# Edits to an antibody Fv against a bacterial acyl carrier protein

Target, a bacterial acyl carrier protein: MLRRFFKRSKTANDKTTSSGTRDASEIQSWILINIGKELGVPGESLDPTDSFTSYGLDSIAGFTLTLDLAEWLDRELPASLFWEYPTVAELAQHLAKEG

Starting Fv: VH: QVQLVQSGAEVKKPGASVKLSCKASGYTFTNDIANWVRQAPGQGLEWIGRILPVLDATSYAQKFQGRATLTADESTSTAYMELSSLRSEDTAVYFCARASFKYFQERFDYWGQGTLVTVSS VL: DIQMTQSPSSLSASVGDRVTITCRASQSIGSSLNWYQQKPGKAPKLLIYAASNLQSGVPSRFSGSGSGTDFTLTISSLQPEDFATYYCQQFAYVRLTFGQGTKVEIK

In silico complex, binder last:
Amino acid sequence: MLRRFFKRSKTANDKTTSSGTRDASEIQSWILINIGKELGVPGESLDPTDSFTSYGLDSIAGFTLTLDLAEWLDRELPASLFWEYPTVAELAQHLAKEG
Amino acid sequence: QVQLVQSGAEVKKPGASVKLSCKASGYTFTNDIANWVRQAPGQGLEWIGRILPVLDATSYAQKFQGRATLTADESTSTAYMELSSLRSEDTAVYFCARASFKYFQERFDYWGQGTLVTVSS
Amino acid sequence: DIQMTQSPSSLSASVGDRVTITCRASQSIGSSLNWYQQKPGKAPKLLIYAASNLQSGVPSRFSGSGSGTDFTLTISSLQPEDFATYYCQQFAYVRLTFGQGTKVEIK
């Protein structure tokens, strides 16, 4: 979408930075908001049980979201994270258990 | 032919900052990743971070988080690395490297010539 | 960060010898490992990518194997131009890491 061709603003993405321990609901909301920004839609319009590929995310978008997520959580994350956990709900639950 | 040409050697005092450049030419593909790797005298390779210039997306090794800043200028095909609060242990040769991102593989197939940064009081 | 540990730190071998260098990851990285060669005063050169794939233009005497945590670079018949330091590098995780290097000296 258009985000791929525009410079990212760290200020817009950093306003919710907090401790490294977050529950699954908070992580899910963050992921949906950032996918929504990538797709140009409100995050609340996305079903967290749909697959990432059903949203139309490509591998570059998934990798970029993984980079953003690793920075937000201050955690070491697999480069292929969004393919290992193919829905937002599964990914958020996984990340909350580890963190 | 892909070439990465880096800026010249730098001599800095502790506490200063340095900004290095890496100009790419012969690039024909989108989504290439610029990486920075350093090597202190007699030591191994140490990854600093990466930037995806089209998206201005960055990530850093934990050791450099907060001290290194990667930027890029797509119009000049130039990547930049700034390192702040320099210390003597930052004395190293700094390389830029190109990685293509395909099938979740990140490999450094082209490298710049390296830039020596010396930090001494 | 994922720790990458190479063995040995250095070795000496004769032209024609079979040379084996190992790299161990602190946790599983699948096959997400690259090997590089670096000669003194030069930038590194990619040899092997994704554990076992030979980079274009690299001689067939170089091969890579392994998955998970244990990886091997093999030079089947050492040549004089193979005097260099060899590094492994993982790309399974967002933060990339290199092994500390293995120096190969020709007797």
């Amino acid at each position: 979408m258009l985000r791929r061709f525009f410079k990212r603003s760290k200020t817009a993405n950093d306003k919710t930075t907090s401790s490294g321990t977050r529950d699954a609901s908070e992580i899910q909301s963050w992921i949906l908001i950032n996918i929504g920004k990538e797709l140009g839609v409100p995050g609340e319009s996305l079903d967290p049980t749909d697959s990432f590929t059903s949203y139309g995310l490509d591998s570059i978008a998934g990798f970029t979201l993984t980079l953003d997520l690793a920075e937000w959580l201050d955690r070491e994350l697999p480069a292929s994270l969004f393919w290992e956990y193919p829905t937002v709900a599964e990914l958020a639950q996984h990340l909350a258990k580890e963190g | 032919q892909v070439q990465l040409v880096q800026s010249g050697a730098e001599v800095k005092k502790p506490g200063a900052s340095v900004k290095l450049s890496c100009k790419a030419s012969g690039y024909t593909f989108t989504n290439d990743i610029a990486n920075w790797v350093r090597q202190a005298p007699g030591q191994g390779l140490e990854w600093i971070g990466r930037i995806l210039p089209v998206l201005d997306a960055t990530s850093y090794a934990q050791k450099f988080q907060g001290r290194a800043t990667l930027t890029a200028d797509e119009s000049t095909s130039t990547a930049y690395m700034e390192l702040s609060s320099l210390r003597s242990e930052d004395t190293a040769v700094y390389f830029c490297a190109r990685a293509s991102f395909k099938y979740f593989q990140e490999r450094f197939d082209y490298w710049g010539q390296g830039t020596l940064v010396t930090v001494s009081s | 960060d994922i720790q990458m540990t190479q063995s040995p730190s250095s070795l000496s071998a004769s032209v024609g010898d079979r040379v084996t260098i190992t790299c161990r990851a602190s946790q599983s990285i699948g096959s997400s490992l690259n090997w590089y060669q670096q000669k003194p005063g030069k930038a590194p050169k990619l040899l092997i990518y994704a554990a076992s794939n030979l980079q274009s233009g690299v001689p067939s005497r170089f091969s890579g194997s392994g998955s998970g945590t244990d990886f091997t670079l093999t030079i089947s018949s050492l040549q004089p131009e193979d005097f260099a330091t060899y590094y492994c590098q993982q790309f399974a995780y967002v933060r990339l890491t290199f092994g500390q290097g293995t120096k190969v000296e020709i007797k």

In the starting model, the heavy chain lies against a helical patch of the target comprising S59, I60, F63 and T64, and also reaches W83. Light CDR-L3 runs along the target loop from E76 to A79. Binder residues are labelled heavy or light and numbered sequentially along each chain. All structures and binding outcomes here are computed predictions, with no assay behind them. Each mutant is built on, and compared with, the baseline, the best design so far.

## Heavy S59D

Heavy S59, in CDR-H2, grazes target L67. From what the model says, S59D likely diminishes binding greatly. No reliable complex emerges, perhaps because a carboxylate is costly to bury beside leucine.

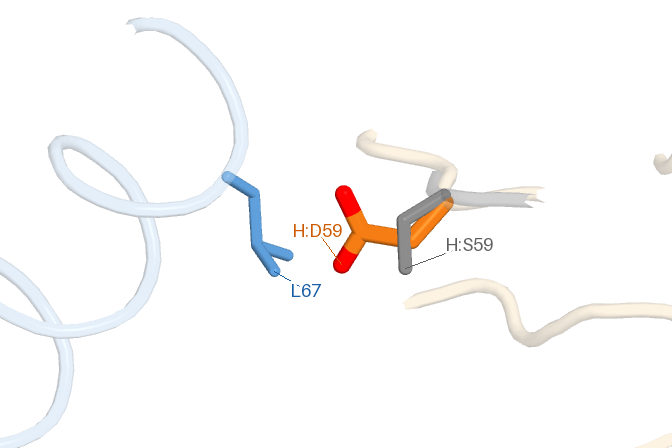
Heavy S59D overlaid on the baseline pose near target L67, with the old side chain gray, the new one orange and target residues blue. Only one of the repeated predictions is pictured each time, with dashes for its possible hydrogen bonds; the text counts only contacts that most of the models share.

## Heavy L55D + A57D

Both CDR-H2 residues rest against target T64. In terms of predicted binding, the pair is a large step backward, leaving the pose uncertain. Two charges probably suit this contact poorly, though neither edit can be blamed individually.

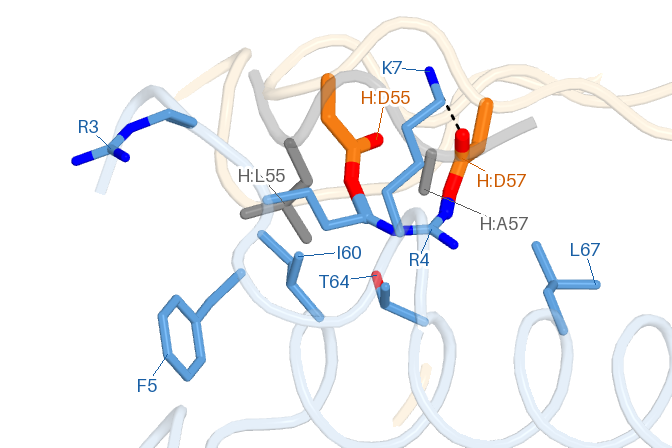
Heavy L55D + A57D near target R4, K7, I60 and T64.

## Heavy F101L

Heavy F101, in CDR-H3, covers target S59, I60 and F63. The computed binding call for F101L is a loss. Leucine makes no lasting contact, and heavy F104 shifts from target W83 to F63. The patch seems to need the ring's reach and breadth.

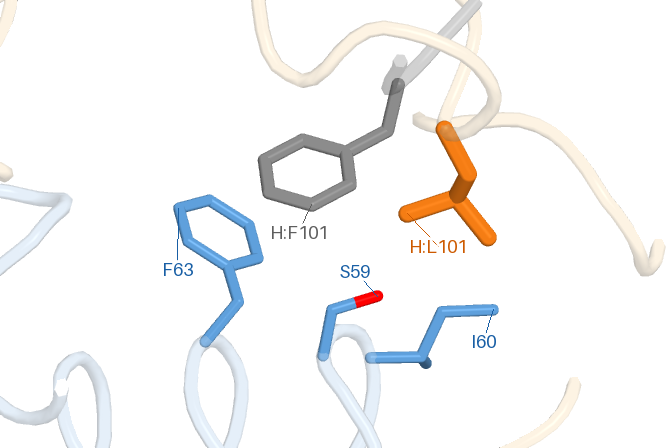
Heavy F101L with target S59, I60 and F63.

## Light R95N

Light R95, in CDR-L3, lies against target E76 and forms a backbone hydrogen bond with it. If R95N is applied, binding is expected to fall sharply. The binder cannot be placed reliably, plausibly because short, neutral asparagine no longer complements this acidic region.

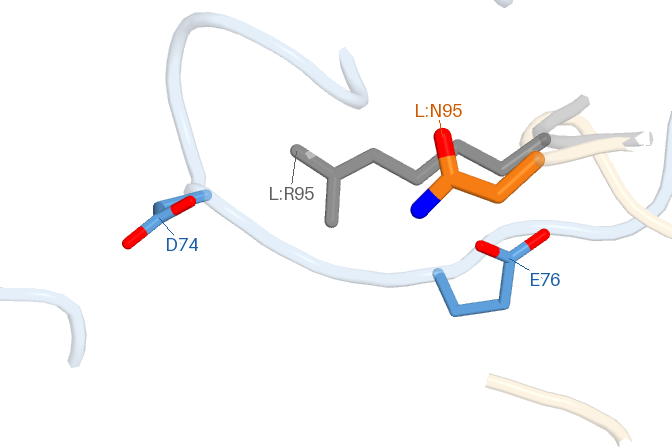
Light R95N overlaid on the baseline pose near target D74 and E76.

## Heavy T58S

Heavy T58, in CDR-H2, brushes target R8, K10 and L67. The model suggests that T58S leaves binding about the same. Serine still skims R8 and K10, so the methyl group appears dispensable. New contacts, including heavy R50 with target L67 and heavy Q65 with target E71, bring no evident benefit.

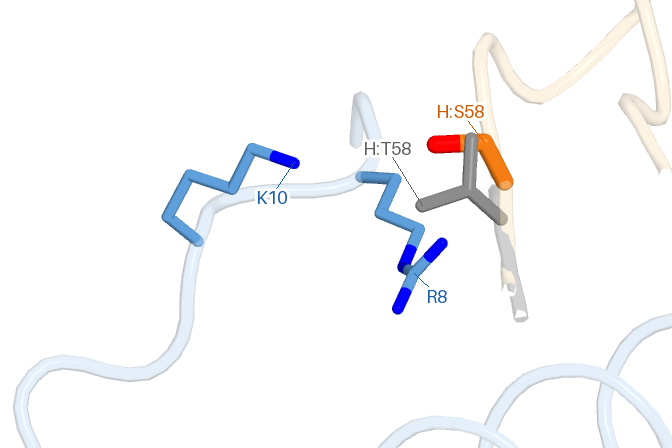
Heavy T58S with target R8 and K10.

## Light Y93A + R95Q

Light Y93 lies along target E76, L77 and P78, while light R95 engages E76. For predicted binding, this mutant falls far behind the baseline and has no dependable pose. It removes both a ring and a positive charge, and either loss could be responsible.

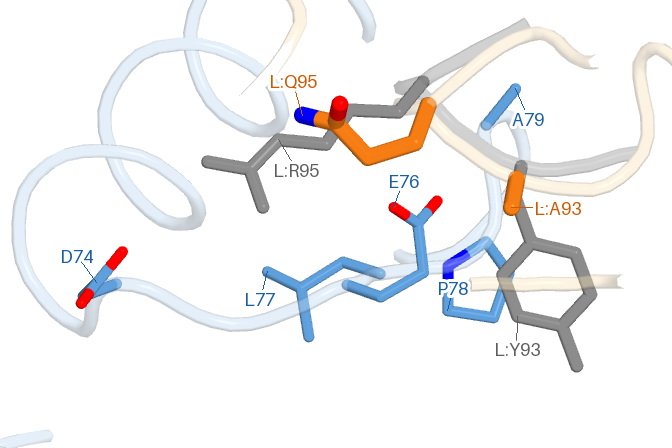
Light Y93A + R95Q overlaid on the baseline pose near target D74 and E76 to A79.

## Light Y93F

This edit removes only the hydroxyl from the ring that meets target E76 to P78. The predicted binding call is no real change. Phenylalanine keeps the same partners, suggesting that the ring does the work. Light R95 loses its backbone hydrogen bond to target E76 without apparent cost.

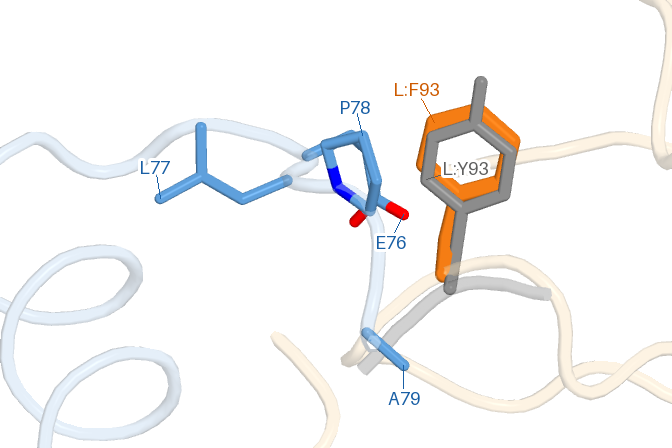
Light Y93F with target E76 to A79.

## Heavy D56H

Heavy D56, in CDR-H2, touches target K7. With D56H applied, binding is expected to stay roughly flat. Histidine finds no steady partner, so the K7 contact probably contributes little.

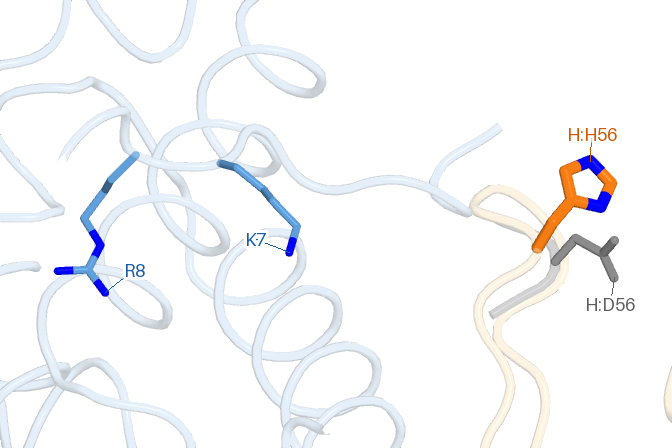
Heavy D56H with target K7 and R8.

## Light V94N

Light V94 sits against target L67 and makes backbone hydrogen bonds to E76 and L77. According to the model, V94N likely weakens binding severely. No convincing complex forms. A polar amide presumably suits L67 poorly and may unsettle the backbone pairing.

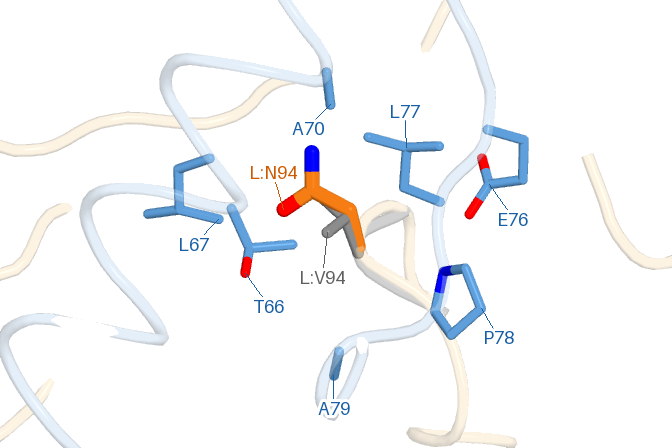
Light V94N overlaid on the baseline pose near target L67, A70, E76 and L77.

## Heavy D56N

This edit neutralizes the aspartate beside target K7. In terms of predicted binding, it is neither a gain nor a loss. Asparagine only grazes target R8. As with histidine, the charge appears unnecessary.

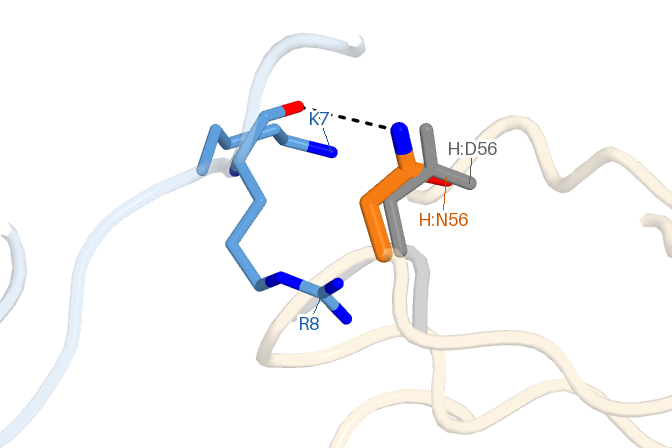
Heavy D56N with target K7 and R8.

## Light A92L

Light A92, in CDR-L3, pairs its backbone with that of target A79. The modelled binding call for A92L is essentially no change. Leucine keeps that hydrogen bond and adds contact with target P78, while light R95 loses its backbone bond to target E76. The main chain probably matters most here.

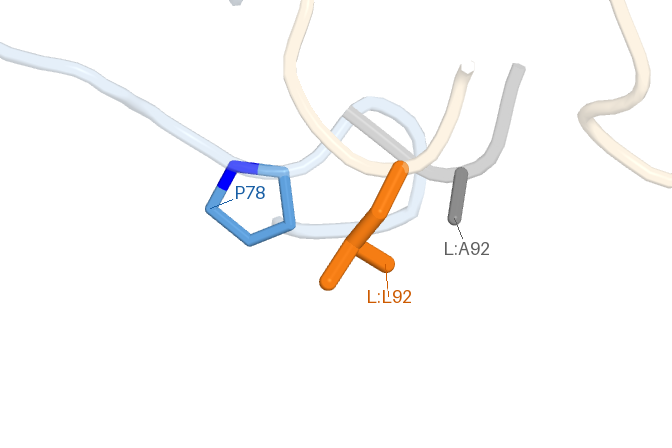
Light A92L with target P78.

## Heavy S100I

Heavy S100, in CDR-H3, has no persistent target contact. If S100I is applied, binding is predicted to go up, and the mutant becomes the baseline. Isoleucine also stays clear of the target. Heavy R50 gains target L67 and heavy Q65 bonds to target E71, but both contacts also arise in neutral mutants and do not explain the gain. Isoleucine may help shape the loop.

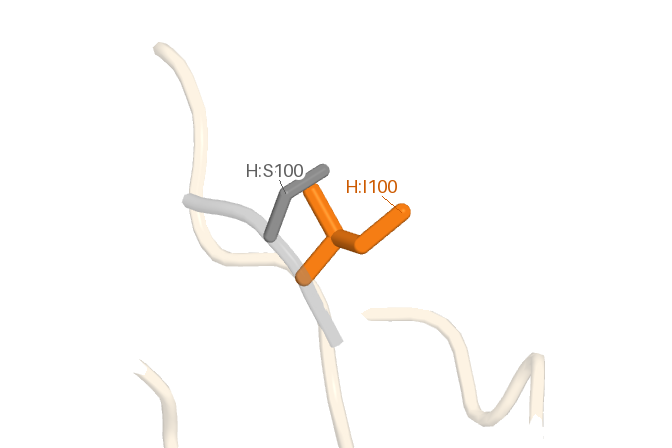
Heavy S100I, with no target residue close enough to be drawn.

## Light Y93R

Arginine replaces the ring lying along target E76 to P78. From what the model says, Y93R likely diminishes binding drastically, and the pose becomes unreliable. Given that phenylalanine is tolerated, a flat aromatic surface seems more useful here than a charge opposite to E76.

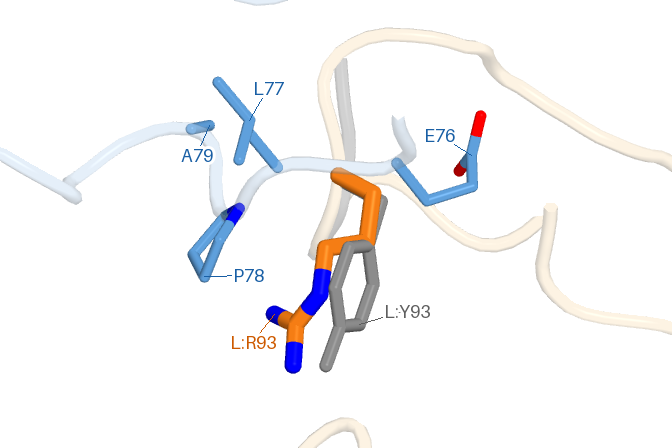
Light Y93R overlaid on the baseline pose near target E76 to A79.

## Heavy L55V + light Y93E

In the current baseline, heavy L55 contacts target R4 and T64, and light Y93 still covers target E76 to P78. Predicted binding takes a large step backward, with no trustworthy pose. Glutamate removes the ring and may repel E76, while valine has less reach than leucine. Their effects cannot be separated.

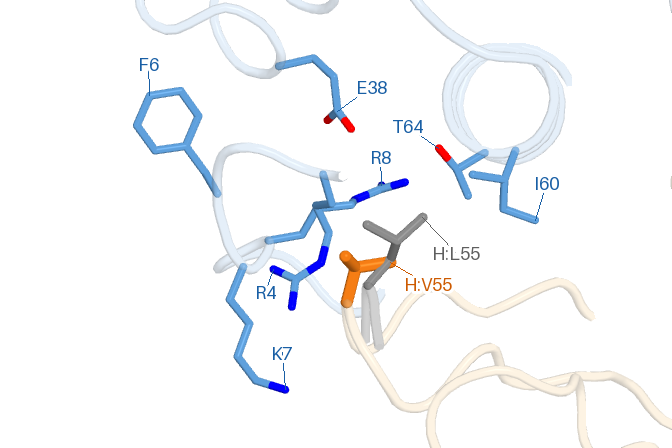
Heavy L55V overlaid on the baseline pose near target R4, I60 and T64.

## Heavy L55Y

Tyrosine replaces the leucine touching target R4 and T64. The computed binding call is a gain, and L55Y joins S100I in the baseline. The ring spreads across target I60, A61 and T64. This broader cover of the helix apparently outweighs lost contacts, among them heavy S59 with target L67 and a salt bridge from light R95 to target D74.

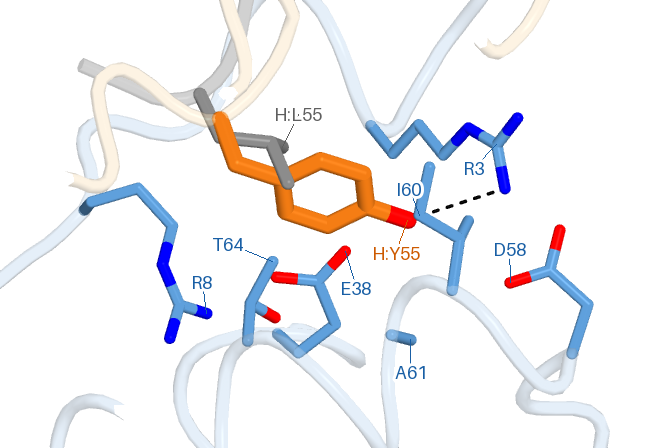
Heavy L55Y with target E38, I60, A61 and T64.

## Light F91W

Light F91, in CDR-L3, makes only glancing contact with target A79. With F91W applied, binding is expected to hold about level. Tryptophan is just as marginal a partner for A79, so its extra bulk seems to add nothing.

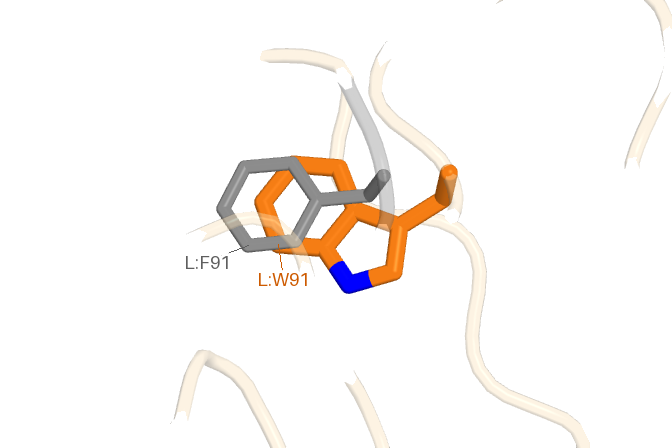
Light F91W, with no target residue close enough to be drawn.

## Heavy L52I + F104Y

Heavy L52, in CDR-H2, contacts target I60 and F63. Heavy F104, in CDR-H3, meets target S59, F63, S80 and W83. The model indicates that the pair likely enhances binding, and both edits enter the baseline. Isoleucine adds target L67, while tyrosine exchanges F63 for F82. Heavy S59 regains target L67, and light R95 forms a salt bridge with target E76. A closer hydrophobic fit is plausible, but neither edit is tested alone.

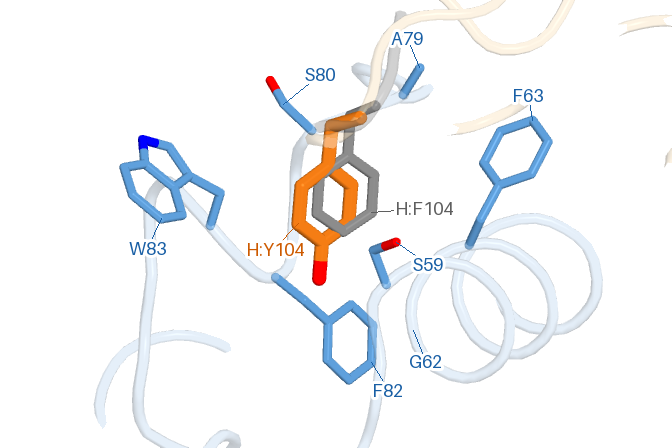
Heavy F104Y with target S59, F63, S80, F82 and W83.

## Heavy V54K

Heavy V54, in CDR-H2, just reaches target R3. In terms of predicted binding, V54K is about even with the baseline and is not retained. Lysine forms a salt bridge with target D58, but heavy Y55 loses target E38 and heavy F101 loses target S59. These changes may cancel.

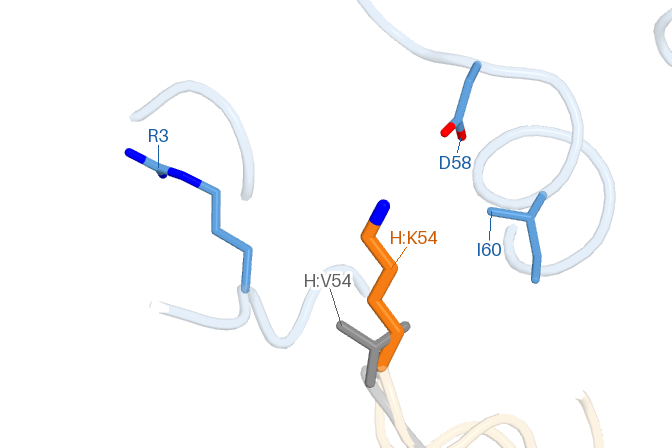
Heavy V54K with target R3, D58 and I60.

## Overall best design

The best design carries heavy L52I + L55Y + S100I + F104Y, with the light chain unchanged. It is predicted to bind far better than the starting Fv, and its interface is modelled with confidence.

Final Fv: VH: QVQLVQSGAEVKKPGASVKLSCKASGYTFTNDIANWVRQAPGQGLEWIGRIIPVYDATSYAQKFQGRATLTADESTSTAYMELSSLRSEDTAVYFCARAIFKYYQERFDYWGQGTLVTVSS VL: DIQMTQSPSSLSASVGDRVTITCRASQSIGSSLNWYQQKPGKAPKLLIYAASNLQSGVPSRFSGSGSGTDFTLTISSLQPEDFATYYCQQFAYVRLTFGQGTKVEIK

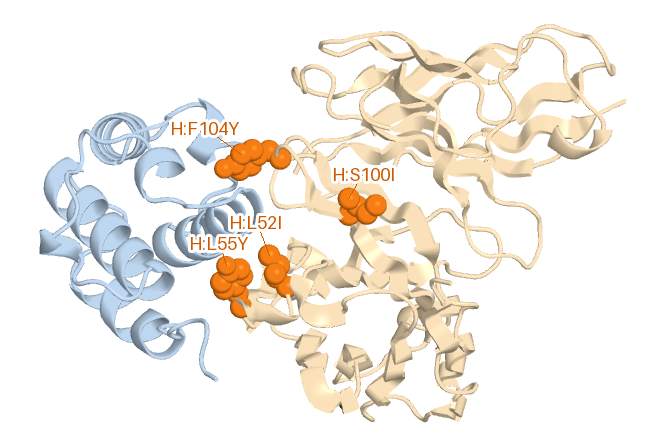
The final complex, with the target pale blue, the binder pale orange and side chains that differ from the start as orange spheres.

## What the target wants

The predictions favor hydrophobic and aromatic cover of the target helix at I60, F63, T64 and L67. Heavy F101 does better than leucine, and heavy Y55 spans the helix while hydrogen bonding to target E38 in the final model. Heavy I52 and Y104, supported only as a pair, extend the cover to target L67 and F82. Heavy I100 helps without touching the target.

Along the target loop from E76 to A79, the models favor backbone pairing through light positions 92 and 94, a tyrosine or phenylalanine ring at light 93, nonpolar valine at light 94, and arginine at light 95 facing E76.

The predictions argue against aspartate at heavy 59 or at heavy 55 and 57 together, against losing the ring at light 93, and against asparagine at light 94 or 95. Heavy 54, 56 and 58 and light 91 and 92 tolerate the edits tried, but gain no predicted binding from them, even when a contact is added.